# Changing a nanobody against a DUF1127 protein, one mutant at a time

The target is a DUF1127 domain-containing protein from unclassified Cognatishimia.

Target sequence: MAYAAHYSANTAATAPRAASMLTKLIEKFGQYRLYKQTVAELSMLSNRDLADLGISRSGIKGLALETVYGK

Starting nanobody, numbered sequentially: EVQLVESGGGLVQAGGSLRLSCAASGSISSSLVAGWYRQAPGKQRVVVASILLSGLILYSNSVKGRFTISRDNAKNTVYLQMNSLKPEDTAVYYCWLARSPTVEYWGQGTQVTVSS

This is the structural model for those sequences.
Amino acid sequence: MAYAAHYSANTAATAPRAASMLTKLIEKFGQYRLYKQTVAELSMLSNRDLADLGISRSGIKGLALETVYGK
Amino acid sequence: EVQLVESGGGLVQAGGSLRLSCAASGSISSSLVAGWYRQAPGKQRVVVASILLSGLILYSNSVKGRFTISRDNAKNTVYLQMNSLKPEDTAVYYCWLARSPTVEYWGQGTQVTVSS
């Protein structure tokens, strides 16, 4: 632990399992917030505007999921 | 109250390029959606491109691949780079910002004319 722990004091290479779980939870919450915001923003567009942009109103959530979570 | 001023329009030959700018007099950080619309003579105003505060960018099929929307929040400005212009792109181009479904702002419009 001496030199690996010394250097890893400022790295995430050996992060504790509990700290890694917390980081993943924070990332998931951030993605959910962005998804909800993206849905709200797309919902402000009129049905005609959505159609002209190649999106249906029923497709808003699907597009937001793809945008935020990928794939 | 937000005021929007478009600039950069003009006359250009087909295949040419123009950059439109939309300067906002107030903060745009509270705007959820920004976009560009255009209205050709005798036609309805239609969306060209939109950029969400979340960063999602959307284009109409007629301009996809030729136009690029961007935003500089530090300068409270929205841009539309228009490349490979065609005569059918001739229209008055309007900047648009929306803070909510019922609170939106429009610019005065800038004429873009593309000659063959």

All structures and binding outcomes below were computed from predicted interfaces; none has been measured.

1. The first mutant combined L53D and Y59L in CDR2 with S100Y in CDR3. L53 made a backbone hydrogen bond to the target's E41, Y59 skimmed D52 and L53, and S100 just reached M44. With these mutations applied, binding was presumably enhanced, and all three were carried forward. D53 kept the backbone bond and added a hydrogen bond to Q37, despite sitting near the like-charged E41. Y100 packed against A40 and M44, while L59 changed little. The polar link to Q37 may have helped, but the three mutations were not separated.

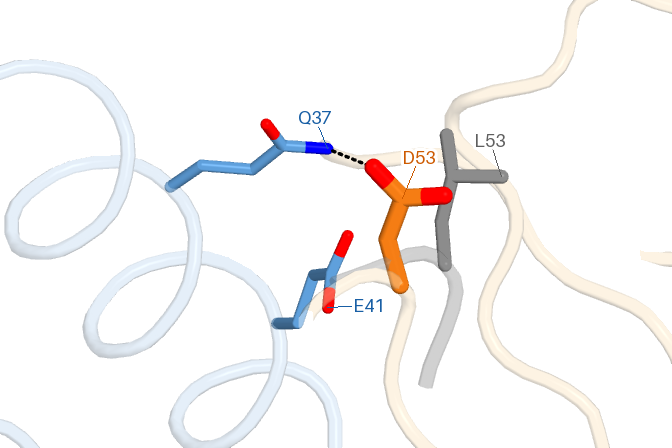
L53D near target residues Q37 and E41, with the old side chain gray, the new one orange and the target blue. Only one of the repeated predictions is pictured each time, with dashes for its possible hydrogen bonds; the text follows the consensus of the predictions, so the two can differ.

2. The next mutant carried D53N and L58Y in CDR2 and W96E in CDR3. D53 bonded to the target's Q37 and E41, L58 packed on L53 and I55, and W96 covered L45. With all three in place, the target was predicted to be engaged far worse than by the running best, which stayed unchanged. The model could not place this mutant reliably, so its new contacts are unknown. One plausible cost was W96E, which swaps a large aromatic for a charge beside greasy L45.

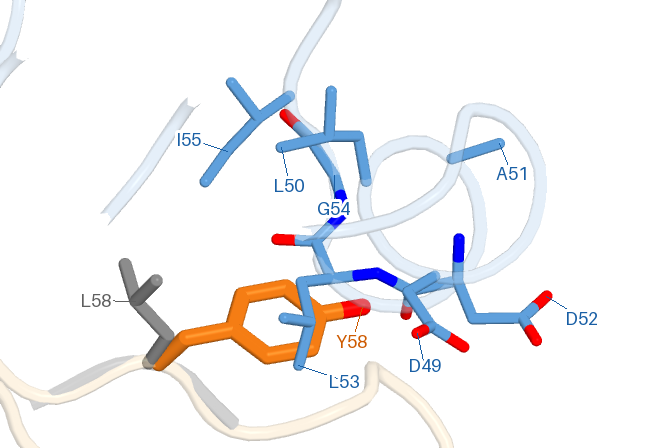
L58Y laid onto the earlier design's pose, near target residues D52, L53 and I55.

3. Here L56I and L58M in CDR2 were joined by P101N in CDR3. L56 packed on the target's L63 and T67, L58 on L53 and I55, and P101 only grazed M44. If tested, this mutant should come out far behind the running best, which was kept. No trustworthy placement emerged. Polar N101 may have suited the neighborhood of M44 poorly, though any of the three could be to blame.

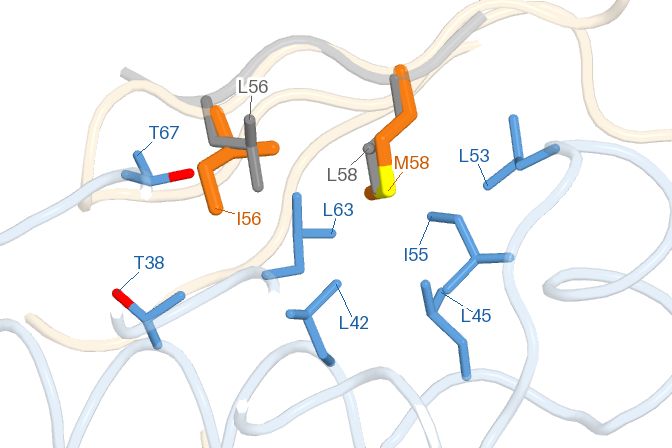
L56I and L58M near target residues L53, I55, L63 and T67.

4. This mutant paired L52F and L56V in CDR2 with Y100F in CDR3. L52 packed on the target's E41 and L42, L56 on L63 and T67, and Y100 on A40 and M44. Binding was predicted to worsen greatly, and the running best stood. The modelled pose was too uncertain to read contacts from. Valine is shorter than leucine, so V56 may have filled its greasy site less well.

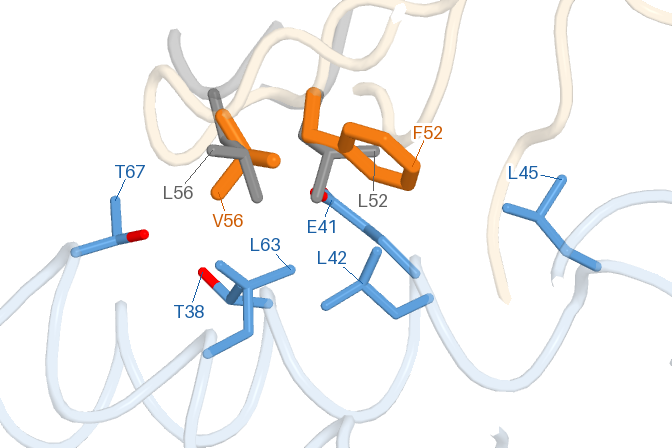
L52F and L56V near target residues E41, L42, L63 and T67.

5. S31E in CDR1 came with S54A and L56M in CDR2. S31 hydrogen-bonded to the target's Q37, S54 packed on L34, and L56 on L63 and T67. With these mutations applied, binding was presumably enhanced, and all three were carried forward. E31 lost the hydrogen bond and A54 made only light contact, but M56 held both of its partners. Nearby, V33 and W96 gained packing on M44, and L52 gained T38. That added greasy contact may explain the gain, though not which mutation brought it.

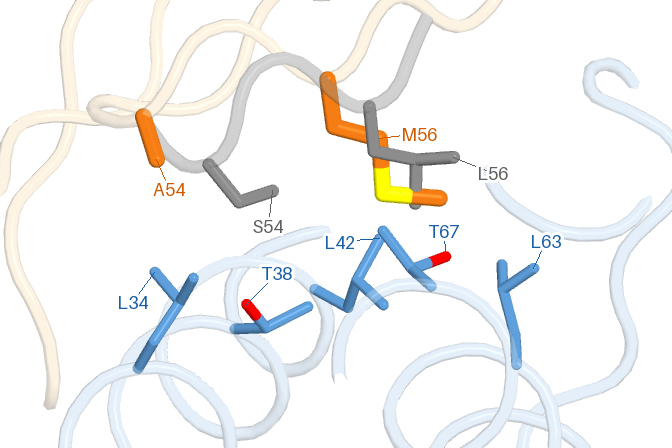
S54A and L56M near target residues L34, L63 and T67.

6. E31D in CDR1, L52I in CDR2 and Y100P in CDR3 were tried together. E31 brushed the target's Q37 and E41, L52 packed on T38, E41 and L42, and Y100 on A40, S43 and M44. With the trio in place, the target was predicted to be engaged about as well as by the running best, which was retained. D31 and I52 kept the same neighbors, and P100 exchanged S43 for E41. Similar charge and greasiness at the first two positions probably left little to change.

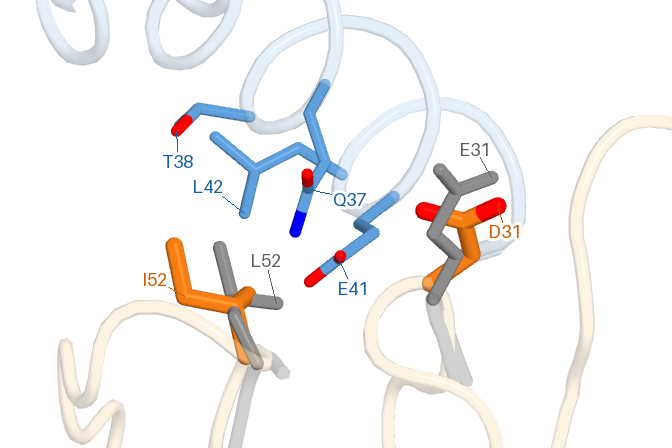
E31D and L52I near target residues Q37, T38, E41 and L42.

7. L32K in CDR1 was combined with L59Y in CDR2 and Y100S in CDR3, the last two restoring the starting residues. L32 scarcely met the target's E41, L59 scarcely met L53, and Y100 packed on A40, S43 and M44. If tested, this mutant should come out ahead of the running best, and all three mutations were carried forward. K32 packed on E41 and M44, while A54 gained Q37, T38 and a backbone hydrogen bond to E41. S100 gave up most of tyrosine's contact. Lysine's positive charge probably suited acidic E41.

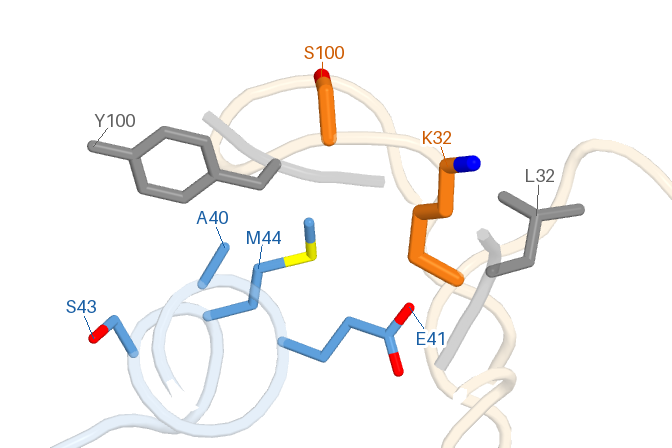
L32K and Y100S near target residues A40, E41, S43 and M44.

8. A34M in CDR1, M56L in CDR2 and A98L in CDR3 came next. Neither A34 nor A98 held a steady target contact, whereas M56 packed on the target's T38, L42, L63 and T67. Binding was predicted to hold at about the same level, so the running best stayed. L56 lost only T38, and L98 gained M44 and L45, but K32 let go of E41 and M44. These gains and losses may roughly have cancelled.

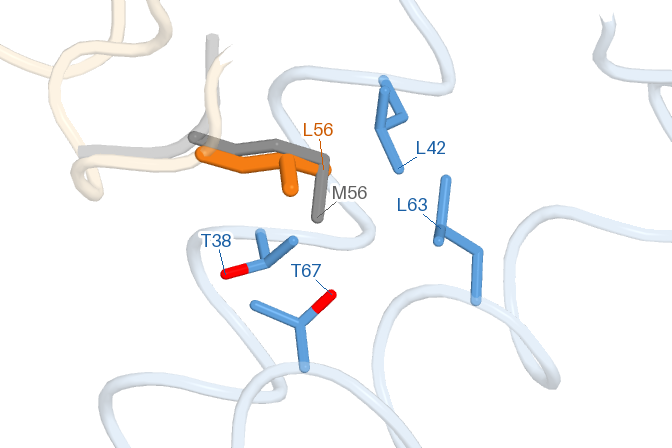
M56L near target residues T38, L42, L63 and T67.

9. V33R in CDR1 was tested with D53N and L58Y in CDR2. V33 packed on the target's E41 and M44, D53 bonded to Q37 and E41, and L58 packed on L53 and I55. With these applied, binding was presumably much reduced, and none was kept. The model gave no dependable arrangement. Arginine is far larger than valine and charged, which may have disturbed the contact with M44, but N53 and Y58 could equally have contributed.

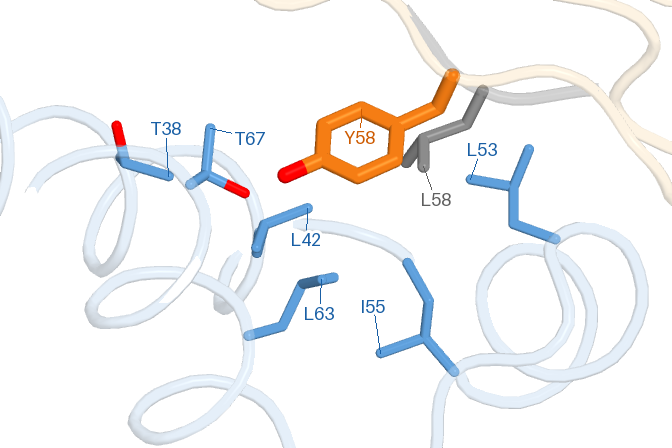
L58Y near target residues L53 and I55.

10. Three neighbors in CDR2 changed at once: L52I, D53L and A54T. L52 packed on the target's E41 and L42, D53 bonded to Q37 and E41, and A54 touched Q37 and T38 with a backbone bond to E41. With all three in place, the target was predicted to be engaged far worse than by the running best, which remained. T54 actually gained hydrogen bonds to T38 and E41. L53, however, lost the bond to Q37, which may have mattered; the contacts do not fully explain so large a drop.

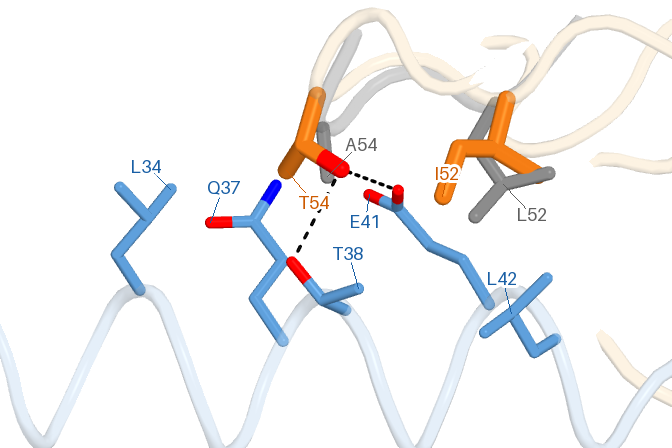
L52I and A54T near target residues Q37, T38, E41 and L42.

11. S50K in CDR2 joined R99L and S100R in CDR3. S50 lightly touched the target's L45 and L53, while R99 and S100 each grazed M44. If tested, this mutant should come out behind the running best, which was kept. K50 formed a salt bridge with D49, as opposite charges can, but K32 lost E41 and M44, and V33 lost E41. The new bridge probably did not repay those losses.

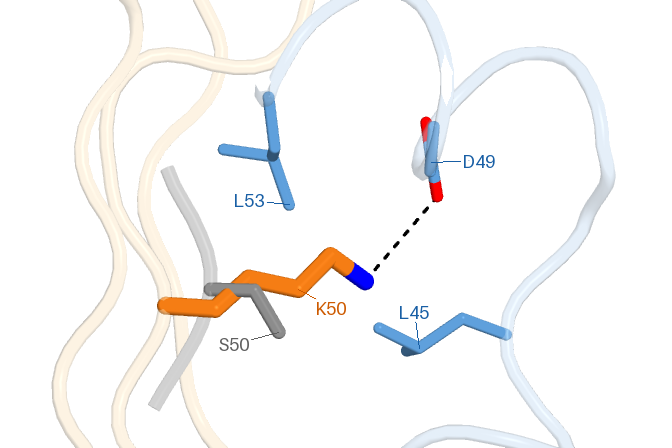
S50K near target residues L45, D49 and L53.

12. L52K, A54Y and L58F all fell in CDR2. L52 packed on the target's E41 and L42, A54 on Q37 and T38, and L58 on L53 and I55. Binding was predicted to worsen greatly, leaving the running best unchanged. No pose could be trusted. Tyrosine is much bulkier than alanine, so Y54 may have crowded a close contact, though the trio cannot be untangled.

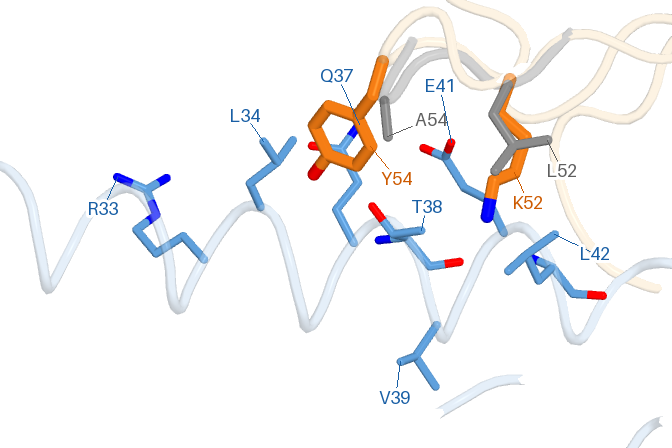
L52K and A54Y laid onto the earlier design's pose, near target residues Q37, T38, E41 and L42.

13. K32N in CDR1 came with M56V and L58V in CDR2. K32 packed on the target's E41 and M44, M56 on T38, L42, L63 and T67, and L58 on L53 and I55. With these applied, binding was presumably far weaker, and the running best was retained. N32 kept only a backbone hydrogen bond to E41, and V56 held T67 alone, while V58 kept both partners. The shorter side chains at 32 and 56 probably covered less of the target.

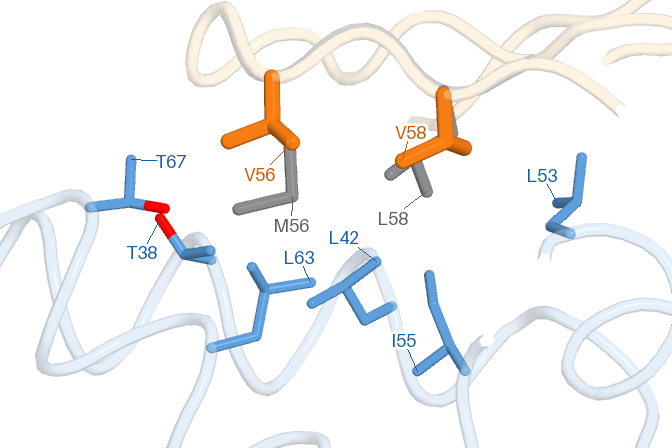
M56V and L58V near target residues L42, L53, I55, L63 and T67.

14. Another CDR2 set brought S50W, L52Y and L58I. S50 brushed the target's L45 and L53, L52 packed on E41 and L42, and L58 on L53 and I55. With the set in place, the target was predicted to be engaged far worse than by the running best, which stood. Its placement was too doubtful to interpret. Tryptophan is far larger than serine and may not have fitted at 50.

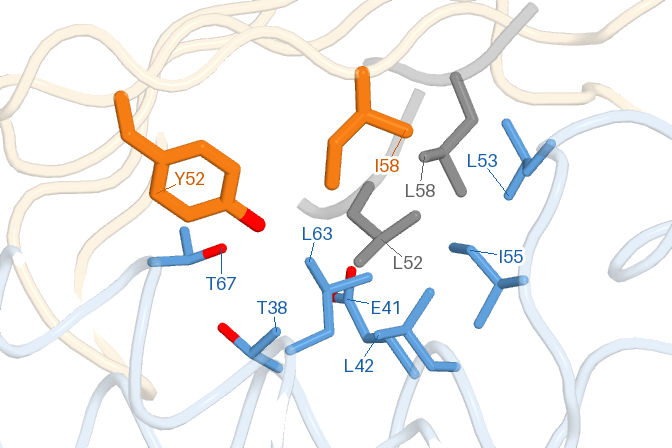
L52Y and L58I near target residues E41, L42, L53 and I55.

15. S50A and M56L in CDR2 accompanied P101L in CDR3. S50 skimmed the target's L45 and L53, M56 packed on T38, L42, L63 and T67, and P101 on M44. If tested, this mutant should come out about level with the running best, which was kept. A50 still touched L53, L56 kept L42 and L63, and L101 kept M44. All three replacements were small or greasy, which probably preserved the fit.

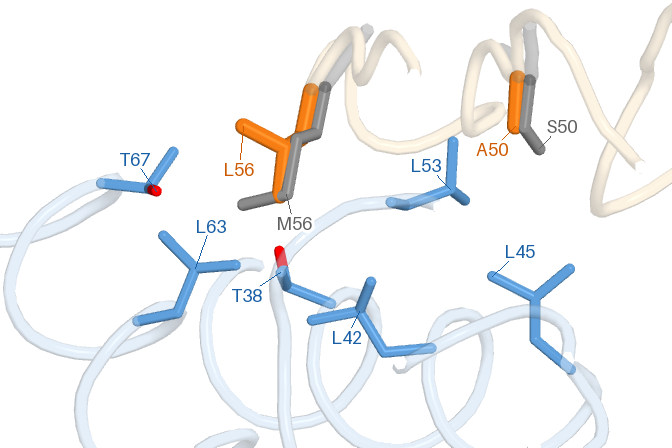
S50A and M56L near target residues L42, L45, L53 and L63.

16. S50R and A54F in CDR2 were combined with P101K in CDR3. S50 lightly met the target's L45 and L53, A54 packed on Q37 and T38, and P101 on M44. Binding was predicted to worsen greatly, and nothing was carried forward. The model settled on no believable pose. Phenylalanine's bulk in place of small A54 is one likely problem, alongside two added positive charges.

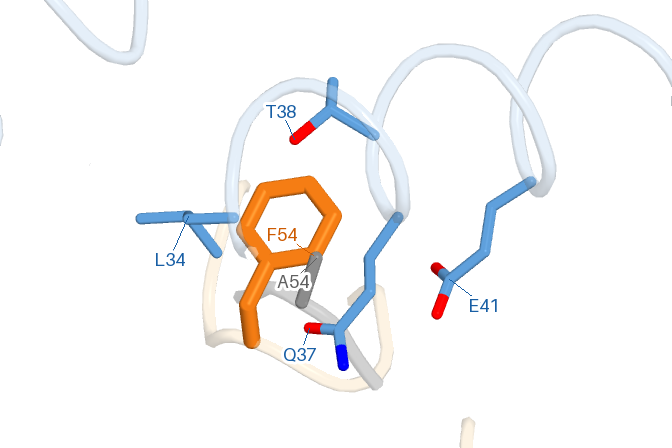
A54F near target residues L34, Q37, T38 and E41.

17. V33K in CDR1 appeared with L52W and D53R in CDR2. V33 packed on the target's E41 and M44, L52 on E41 and L42, and D53 bonded to Q37 and E41. With these applied, binding was presumably far weaker, so the running best stayed. Again the contacts could not be read with confidence. The large W52 may have been too big for leucine's place, but the other two changes were also drastic.

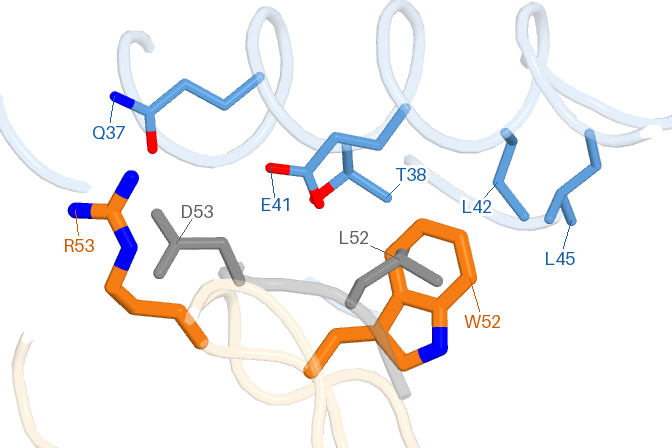
L52W and D53R near target residues Q37, E41 and L42.

18. K32L in CDR1, D53L and M56L in CDR2 together restored three starting residues. K32 packed on the target's E41 and M44, D53 bonded to Q37 and E41, and M56 packed on T38, L42, L63 and T67. With all three in place, the target was predicted to be engaged far worse than by the running best, which was retained. L32 lost steady contact, L53 kept only its backbone bond to E41 plus packing, and A54 lost its bond there. Losing lysine's charge near E41 may have contributed.

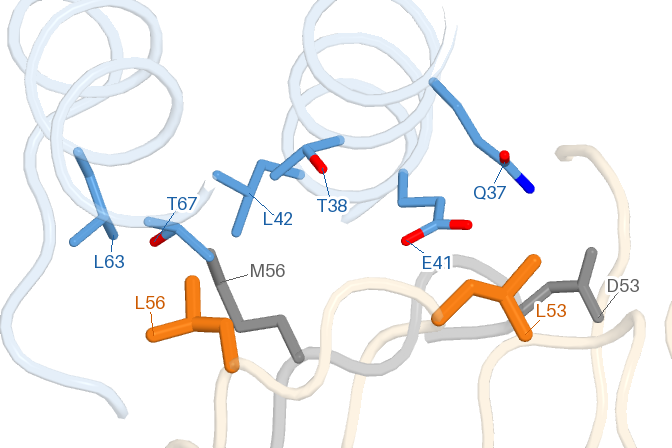
D53L and M56L near target residues Q37, E41, L42, L63 and T67.

19. L52V and Y59N in CDR2 were tried with P101E in CDR3. L52 packed on the target's E41 and L42, Y59 brushed L53, and P101 packed on M44. If tested, this mutant should come out far behind the running best, which was left as it was. V52, N59 and E101 all kept the same partners, so the contacts do not explain the result.

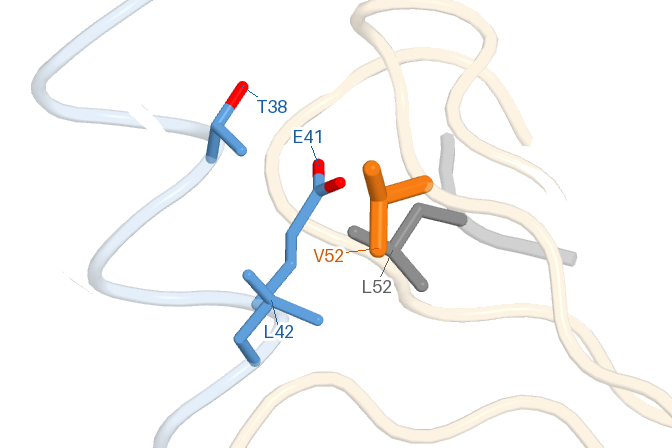
L52V near target residues T38, E41 and L42.

The overall best was therefore the seventh mutant, predicted to bind far better than the start. It differs from it by S31E, L32K, L53D, S54A and L56M.

Best design: EVQLVESGGGLVQAGGSLRLSCAASGSISSEKVAGWYRQAPGKQRVVVASILDAGMILYSNSVKGRFTISRDNAKNTVYLQMNSLKPEDTAVYYCWLARSPTVEYWGQGTQVTVSS

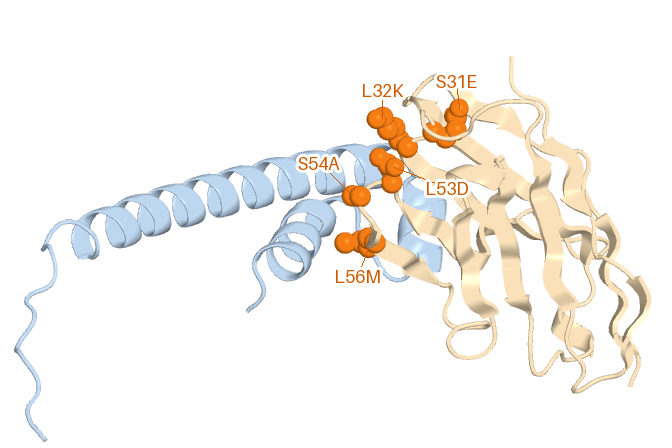
The whole final complex, with the target pale blue, the binder pale orange and the side chains that differ from the start shown as orange spheres.

## What this target wants from a binder

The predictions favor a greasy CDR2 framed by a few well-placed polar groups. L58, against the target's L53 and I55, is best left as leucine: every set that replaced it fell far behind. At 52, leucine is the safest choice. Isoleucine held level once but failed in another set, and larger, charged or valine replacements all came in losing company. At 56, methionine or leucine is favored against L42, L63 and T67, while isoleucine and valine appeared only in failures.

Around E41, the predictions favor K32 for its positive charge, a compact V33, and D53, which also reaches Q37. Asparagine, leucine and arginine at 53 all fared badly once aspartate was there. Position 54 should stay small: alanine sat in the best design, while threonine, tyrosine and phenylalanine came in failing sets.

Position 50 accepted alanine, but lysine, arginine and tryptophan came with losses, even when lysine bridged D49. In CDR3, W96 is worth keeping over L45, and 101 seems to prefer proline or leucine against M44 over polar or charged residues. The framework contacts of Y37 and Q44 with D49 and R48 were never varied, so their importance remains open. Since mutations always came in threes, each of these preferences is a lead to test singly.